# Varying a nanobody against an anti-sigma regulatory factor

Our target was the anti-sigma regulatory factor (Ser/Thr protein kinase) from Nonomuraea.

Target sequence: MPLRCAITADLSLLRSRLHAFALSSGFSGERANDLIIAINEAAANILEHGTGSGVLTARRDAHGIWVEIVEPGGTLTADHLPPSDPPASAVRGFGLWIIRRLCDVVTVDHPDGHPRLRVHMSDTT

Starting nanobody, numbered sequentially along the chain: QLQLVESGGGLVQAGGSMRLSCAASRNVSDDTMGWHRQAPGKQRELVAKILYRFTSYADSVKGRFTISRDNTKNTVYLQMNSLKVEDTAVYYCAAMTSDGTPEYWGQGTQVTVSS

Predicted starting complex, target first:
Amino acid sequence: MPLRCAITADLSLLRSRLHAFALSSGFSGERANDLIIAINEAAANILEHGTGSGVLTARRDAHGIWVEIVEPGGTLTADHLPPSDPPASAVRGFGLWIIRRLCDVVTVDHPDGHPRLRVHMSDTT
Amino acid sequence: QLQLVESGGGLVQAGGSMRLSCAASRNVSDDTMGWHRQAPGKQRELVAKILYRFTSYADSVKGRFTISRDNTKNTVYLQMNSLKVEDTAVYYCAAMTSDGTPEYWGQGTQVTVSS
Repeated sequence: MPLRCAITADLSLLRSRLHAFALSSGFSGERANDLIIAINEAAANILEHGTGSGVLTARRDAHGIWVEIVEPGGTLTADHLPPSDPPASAVRGFGLWIIRRLCDVVTVDHPDGHPRLRVHMSDTT
Repeated sequence: QLQLVESGGGLVQAGGSMRLSCAASRNVSDDTMGWHRQAPGKQRELVAKILYRFTSYADSVKGRFTISRDNTKNTVYLQMNSLKVEDTAVYYCAAMTSDGTPEYWGQGTQVTVSS
């Protein structure tokens, strides 16, 4: 069963639901914690640099979990995704870099003109 | 409100080592924490940052400095090895946004590396 949540300033419910979803989807506790780290950073990016709201969906596939975040009116583009080893002084992107370290797919596109961040985390490291 | 208190600075010979500590007044386990430094006549620069288990360093200190944290003590550390005269600066602990923008600063601790 897919997961759908609003992103708000209070992330505690989102984290709890996503953690339970990951465990029920067959993730180890360690991988579930890593998914939470990735999503904390994605949500923080929206709250710090975007419109302050978004919608998260998550679904299991054969190899792991897809998470999608859509930020209506947001400004995220694929050009914001950092290289694999950004310098400490980078203006934007430490959280996005962490997401790229944790997830095997990270993309940004704009269906209907709104940014959509898509990440895939495999159930194996 | 967050208060940050640095300690551990002082005088050290080139080639030596020193460890700085930054005690936070609350839990900072989910915050981006970092060390900045300001040498005389220069702008303050980010030296190292840490979020969860992930770290990043300025090129000038890679391989010599290590940032770490102990979340049970709300403390962030900077281990500085193979110190050079050009590392002489006031070192500041900071709590930062995810893009590295400082929101809270400590008072600073002086590190002086003598030749």

All structures and outcomes here were computed rather than measured, so real binding may differ.

## CDR2 and the target's helices

We began in the binder's CDR2, with Y52→F/S56→D. Y52 lay against target I37 and E41 and hydrogen-bonded to N40 and E41, while S56 rested on target F94. The variant ranked worse than the start, which remained our baseline. F52 kept only target I37, and D56 met target A88 instead of F94. Phenylalanine lacks tyrosine's hydrogen-bonding hydroxyl, but either change could have been responsible.

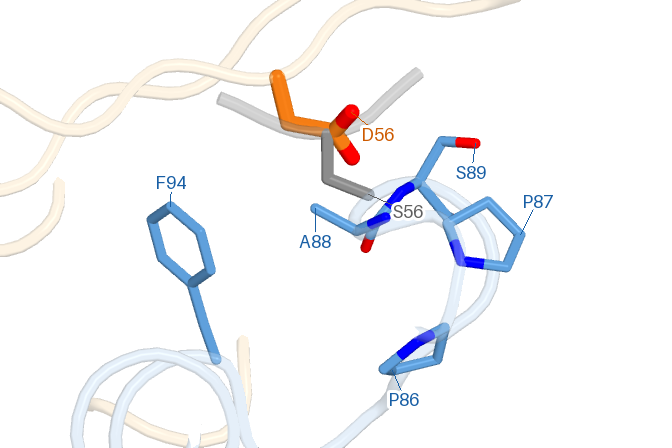
Binder change S56→D near target A88 and F94, with the old side chain gray, the new one orange and target residues blue. Throughout, dashed lines are the polar contacts of just the one model drawn; the discussion ignores those that don't recur across predictions.

Next came T55→I/A58→L, at the edge of the interface, where T55 grazed target F94 and W97, and A58 grazed target A88. Predicted binding was reduced. I55 stayed just as peripheral, L58 found no lasting contact, and binder Y52 lost its hold on target E41, so the cost may have been indirect.

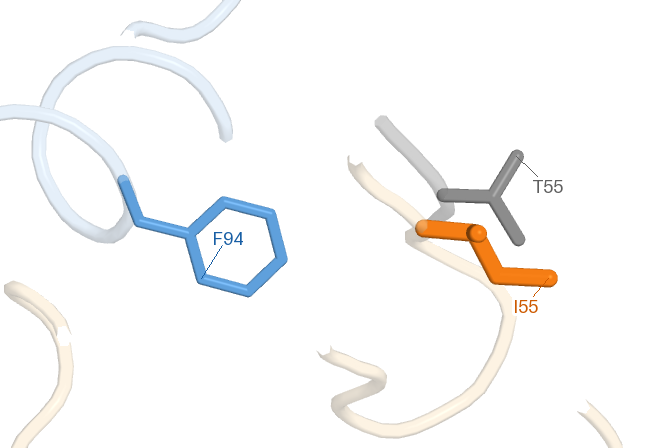
Binder change T55→I beside target F94.

Y52→M/S56→A revisited the tyrosine bonded to target N40 and E41 and the serine on target F94. This pair was predicted to be severely damaging. The binder could not be placed reliably, leaving us no new contacts to interpret.

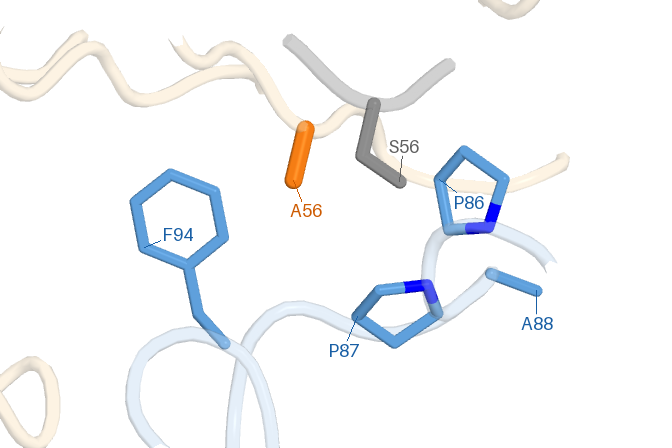
Binder change S56→A with target P86, P87, A88 and F94.

## CDR3 and target E48

Y52→R/S98→G replaced that same tyrosine along with a CDR3 serine that hydrogen-bonded to target E48 through both side chain and backbone. It ranked far worse, and again no dependable arrangement emerged. Arginine might seem a natural partner for target E41, but without a trustworthy structure we could not tell which change did the harm.

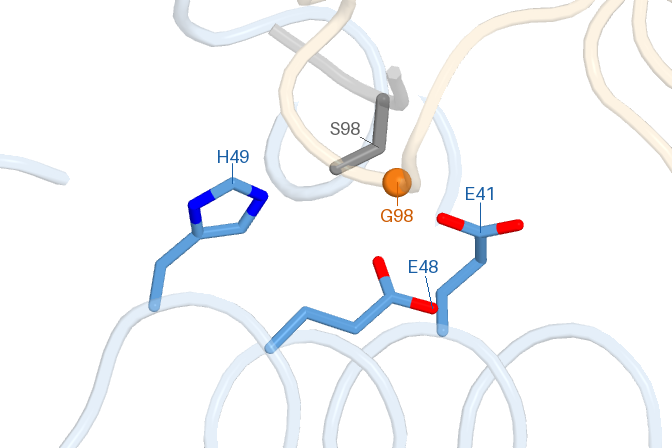
Binder change S98→G with target E41, E48 and H49.

In T97→P/E103→H, the old threonine only brushed target E48, and the glutamate had no stable partner. Predicted binding improved, making this our baseline. P97 packed against target E48, and H103 hydrogen-bonded to it. Binder S98 gained a bond to target E41, and binder D99 to target H49 and the G93 backbone. In exchange, binder Y52 lost its hydrogen bonds and L51 left target F94. Proline may have steadied the loop, and removing a negative charge may have eased the approach to target E48.

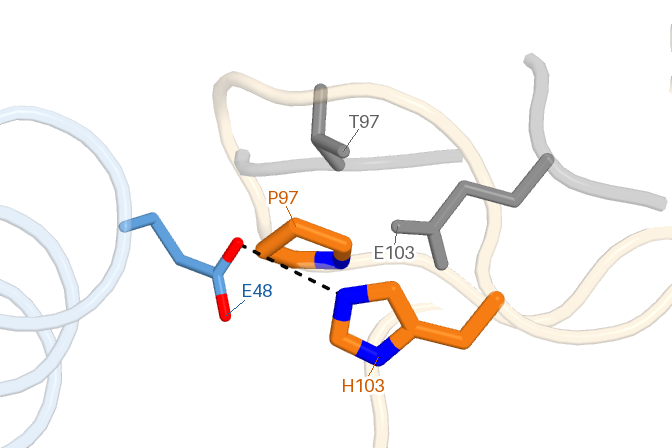
Binder changes T97→P/E103→H around target E48.

From there, P97→Y/G100→Q replaced the proline on target E48 and a glycine that skimmed target H49. The result ranked worse. Y97 still packed on target E48, while Q100 bonded to the target's V91 backbone and touched V91 and F94. Binder L51 and Y52 regained contacts, but F54 and S56 came off target F94, and binder S98 lost its bond to target E41. Those losses apparently outweighed the gains.

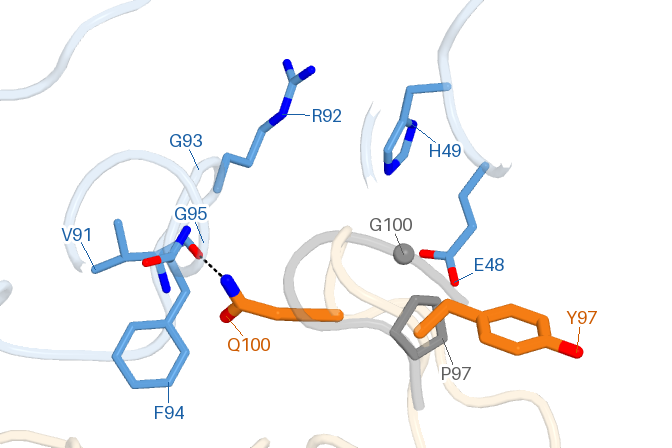
Binder changes P97→Y/G100→Q with target E48, H49 and V91 through G95.

## Around target F94

S56→A/M96→G trimmed two side chains. S56 touched target F94 and bonded to the A90 backbone; M96 had no consistent target contact. The pair was predicted to be advantageous and joined the baseline. A56 nestled against target P86 and F94, a plausible home for a methyl group. G96 still had no partner, though it could have altered the loop's shape. In hindsight, Y52→M became the likelier culprit in the earlier variant containing S56→A.

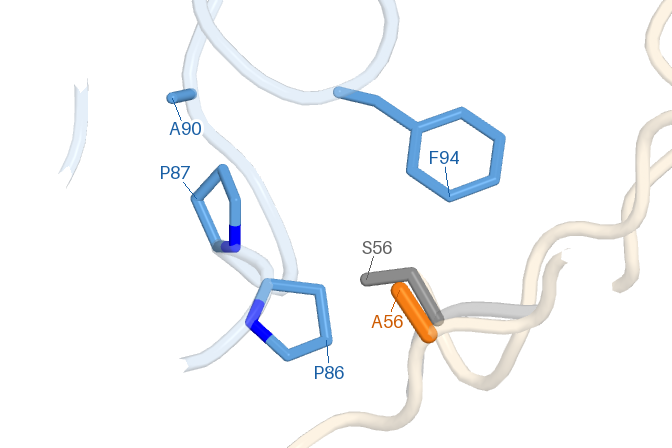
Binder change S56→A among target P86, P87, A90 and F94.

Then we came to F54→A/G100→Y. F54 sat among target F94, W97, I98, R101 and L102, and G100 shared a backbone hydrogen bond with target V91. Predicted binding was sharply reduced, and the binder shifted. A54 touched target I37 and F94, and Y100 met target L47. Despite new contacts from binder D30 and K49, its L51 lost target I98 and its P97 lost target E48. Alanine probably could not fill the hydrophobic patch, and tyrosine may also have disturbed CDR3.

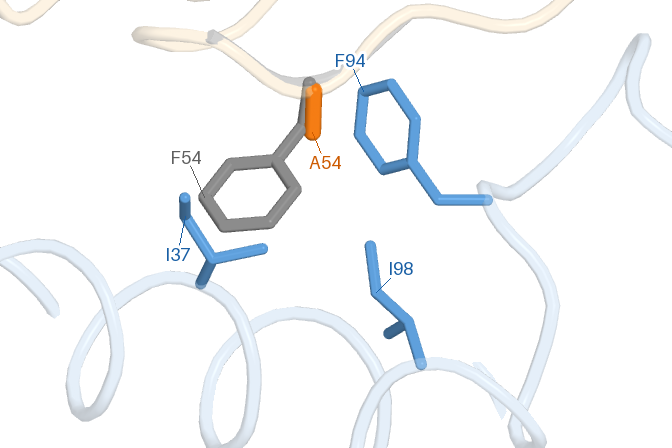
Binder change F54→A with target I37, F94 and I98, the old binder overlaid on the new pose.

R53→N/A56→W exchanged an arginine salt-bridged to target D34 and the alanine on target P86 and F94. It ranked worse than the baseline. W56 spread over target S89, A90 and F94 and bonded to the P87 backbone, but N53 held on to nothing. The extra loop contacts may not have repaid the lost charge pair.

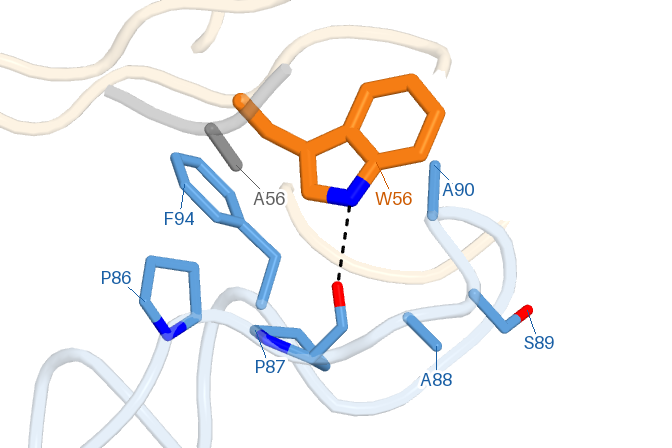
Binder change A56→W beside target P86 through A90 and F94.

## The CDR3 tip and the target's backbone

Before S98→N/D99→N, S98 hydrogen-bonded to target E41. D99 lay along target V91 through F94, bonding to the backbone of G93, F94 and G95 and, through its own backbone, to target H49. The changes were predicted to be highly damaging. N98 made only glancing contacts, and N99 turned to target E48 and H49. Backbone NH groups at the start of a helix welcome a negative charge, which may explain why neutral asparagine did not stay there.

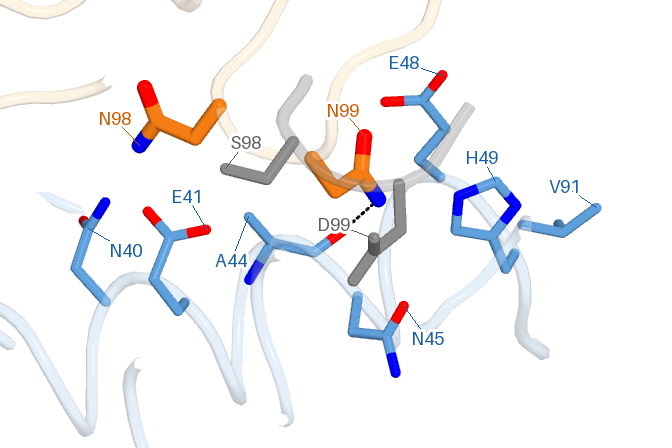
Binder changes S98→N/D99→N with target E41, A44, E48, H49 and V91.

S98→V/D99→M put hydrophobic side chains in place of those same partners of target E41 and the G93 to G95 backbone. This ranked far worse too. V98 merely brushed target L47, and M99 target E48. As in the previous variant, binder T32 lost target F94. Presumably these side chains could not sustain the polar network.

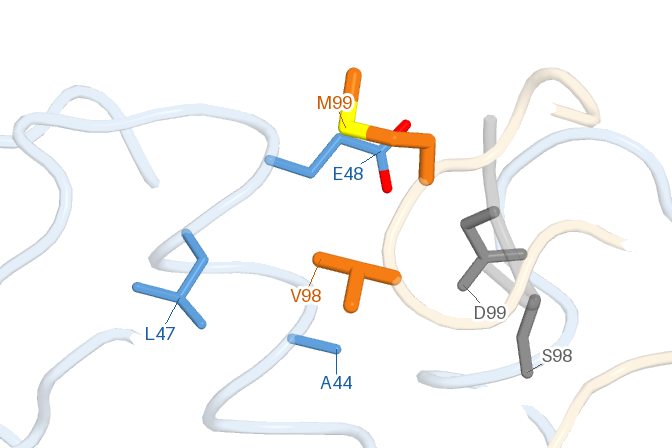
Binder changes S98→V/D99→M with target A44, L47 and E48, the old binder overlaid on the new pose.

## Around target D34 and I37

Y52→L/G100→A altered the tyrosine, by now resting on target I37, and the glycine bonded to the target's V91 backbone. Predicted binding was reduced. L52 touched target I37 and L102, and A100 lay against target E48. Binder D30 and L51 gained contacts, but R53 lost its salt bridge to target D34, and binder T32 and P97 lost packing. That rearrangement may have cost more than it offered.

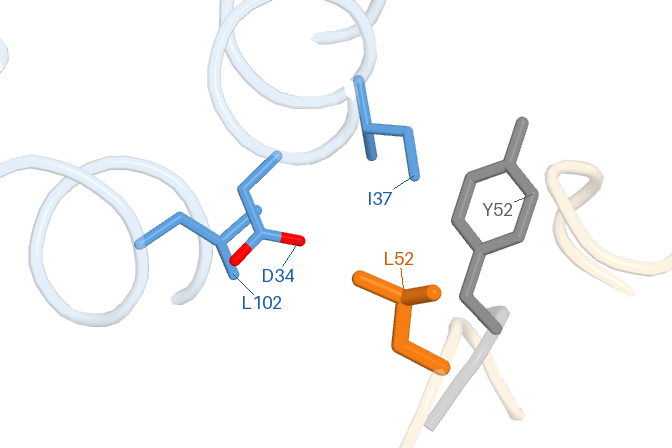
Binder change Y52→L with target D34, I37 and L102.

With R53→K/P97→H, we replaced the arginine paired with target D34 and the proline against target E48. The combination was predicted to be damaging. H97 packed against target A44 and E48, but K53 scarcely reached target D34. Positive charge alone did not preserve the bridge, perhaps because it needed arginine's reach, although losing proline could also have mattered.

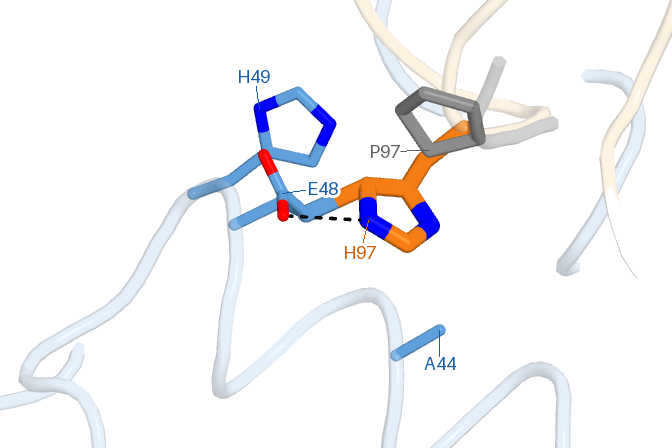
Binder change P97→H with target A44, E48 and H49.

D30→F/T101→K involved a CDR1 aspartate with no settled contact and a CDR3 threonine that grazed target E48. It ranked better and became the baseline. F30 lay against target R15, I36 and I37, its backbone bonding to N40. Binder Y52 added a hydrogen bond to target D34 and packing on D34 and L102. K101 remained marginal, so the new aromatic packing seemed the likelier benefit, though neither change was tested alone.

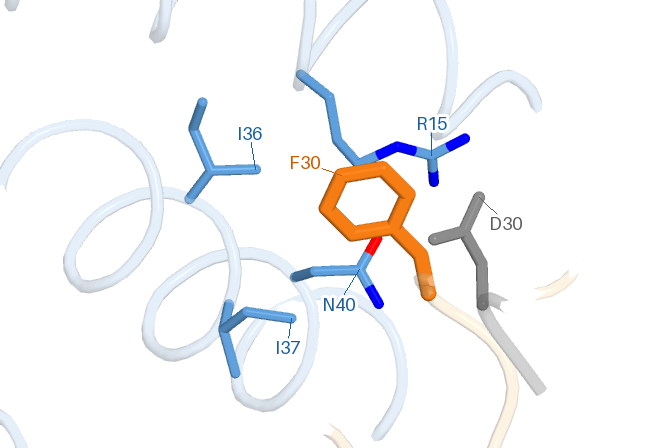
Binder change D30→F with target R15, I36, I37 and N40.

S29→Y/T55→I enlarged two residues in faint contact with target I37 and F94, respectively. Predicted binding was essentially unchanged, and we kept the existing baseline. Y29 only skimmed target N33 and I37, and I55 target F94, so both were probably too peripheral to matter. This also cast suspicion on A58→L in the earlier pairing with T55→I.

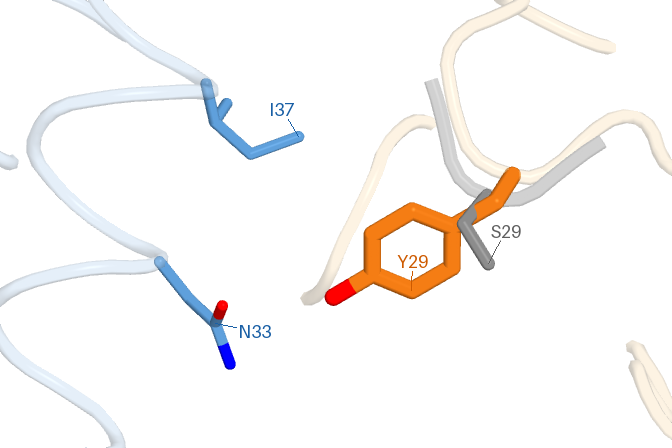
Binder change S29→Y near target N33 and I37.

## The target's F94 helix and nearby H49

F54→I/G100→N changed the ring lying on target F94, W97, I98, R101 and L102, and a glycine now just brushing target E48 and H49. The variant ranked far worse. I54 retained all those partners except target L102, and N100 packed against target H49. Such modest differences did not explain so large a drop; the ring's shape or glycine's backbone freedom may have mattered.

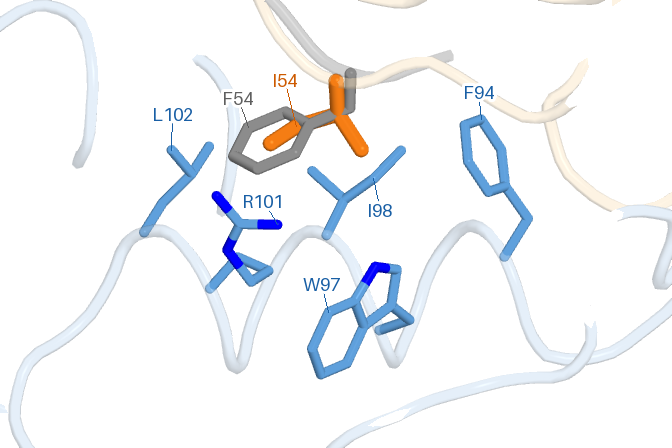
Binder change F54→I among target F94, W97, I98, R101 and L102.

S29→V/D99→W replaced the serine at the fringe of target I37 and the aspartate bonded to the target's G93 to G95 backbone. Here predicted binding was reduced. V29 remained peripheral. W99 packed on target F94 and I98 and found hydrogen bonds to E41 and the A90 backbone, while binder K49 and L51 lost packing. The bulky ring probably displaced useful neighbors while giving up aspartate's bonds.

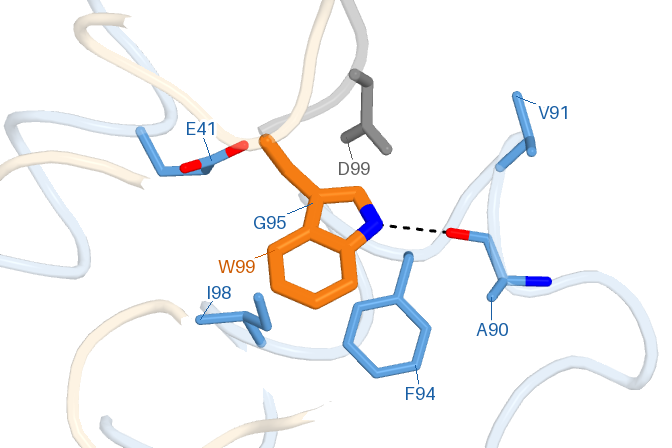
Binder change D99→W with target E41, A90, F94 and I98, the old binder overlaid on the new pose.

In Y57→F/P97→G, the tyrosine had lightly touched target A88 and S89, and the proline had rested on target E48. This ranked worse. F57 stayed at the margin and G97 bonded to target E48 through its backbone, but binder D99 lost its bond to target H49 and its packing on F94. A looser CDR3 may have positioned that aspartate less well.

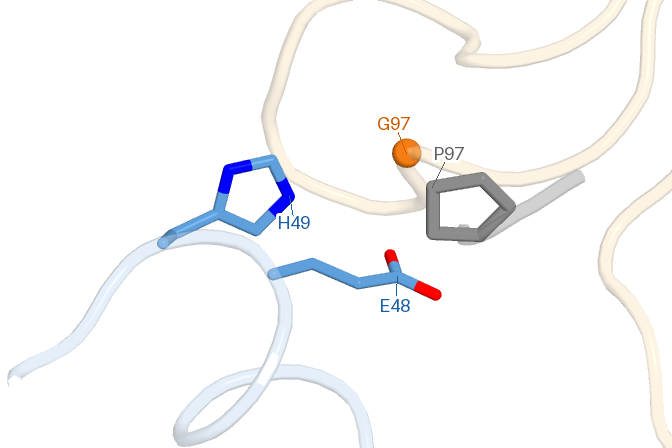
Binder change P97→G beside target E48 and H49.

## The whole interface

The best design overall carried D30→F/S56→A/M96→G/T97→P/T101→K/E103→H. It ranked far better than the start, and its interface was predicted with confidence.

Final sequence: QLQLVESGGGLVQAGGSMRLSCAASRNVSFDTMGWHRQAPGKQRELVAKILYRFTAYADSVKGRFTISRDNTKNTVYLQMNSLKVEDTAVYYCAAGPSDGKPHYWGQGTQVTVSS

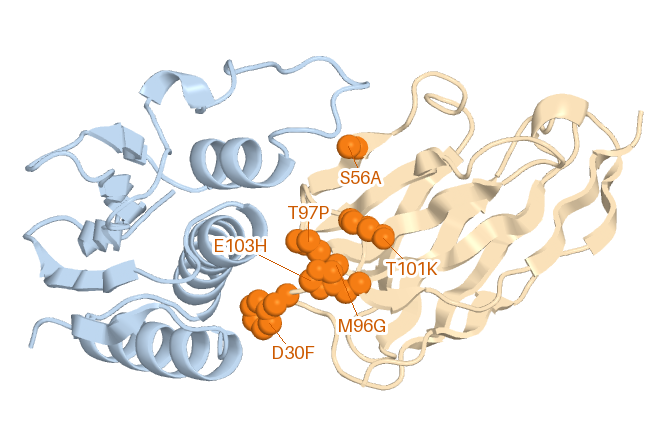
The final complex, with the target pale blue, the binder pale orange and side chains that differ from the start as orange spheres.

So what did this target want? The predictions favored aromatic side chains on its hydrophobic surfaces: binder F54 on the patch from target F94 to L102, binder F30 against target R15, I36 and I37, and binder Y52 by target D34 and I37. Binder L51 and the small A56 added nonpolar packing alongside.

They also favored specific polar partners: binder R53 for target D34, binder S98 for target E41, binder H103 for target E48, and the negatively charged binder D99 for the target's G93 to G95 backbone. Proline at binder position 97 and glycine at 100 probably helped shape that loop.

Because changes came in pairs, these individual roles remained inferences. Still, every variant that replaced binder Y52, R53, F54, P97, S98, D99 or G100 ranked worse. The predictions argued against giving up those rings and charges, or adding bulk at the CDR3 tip, even when the replacement made new contacts of its own.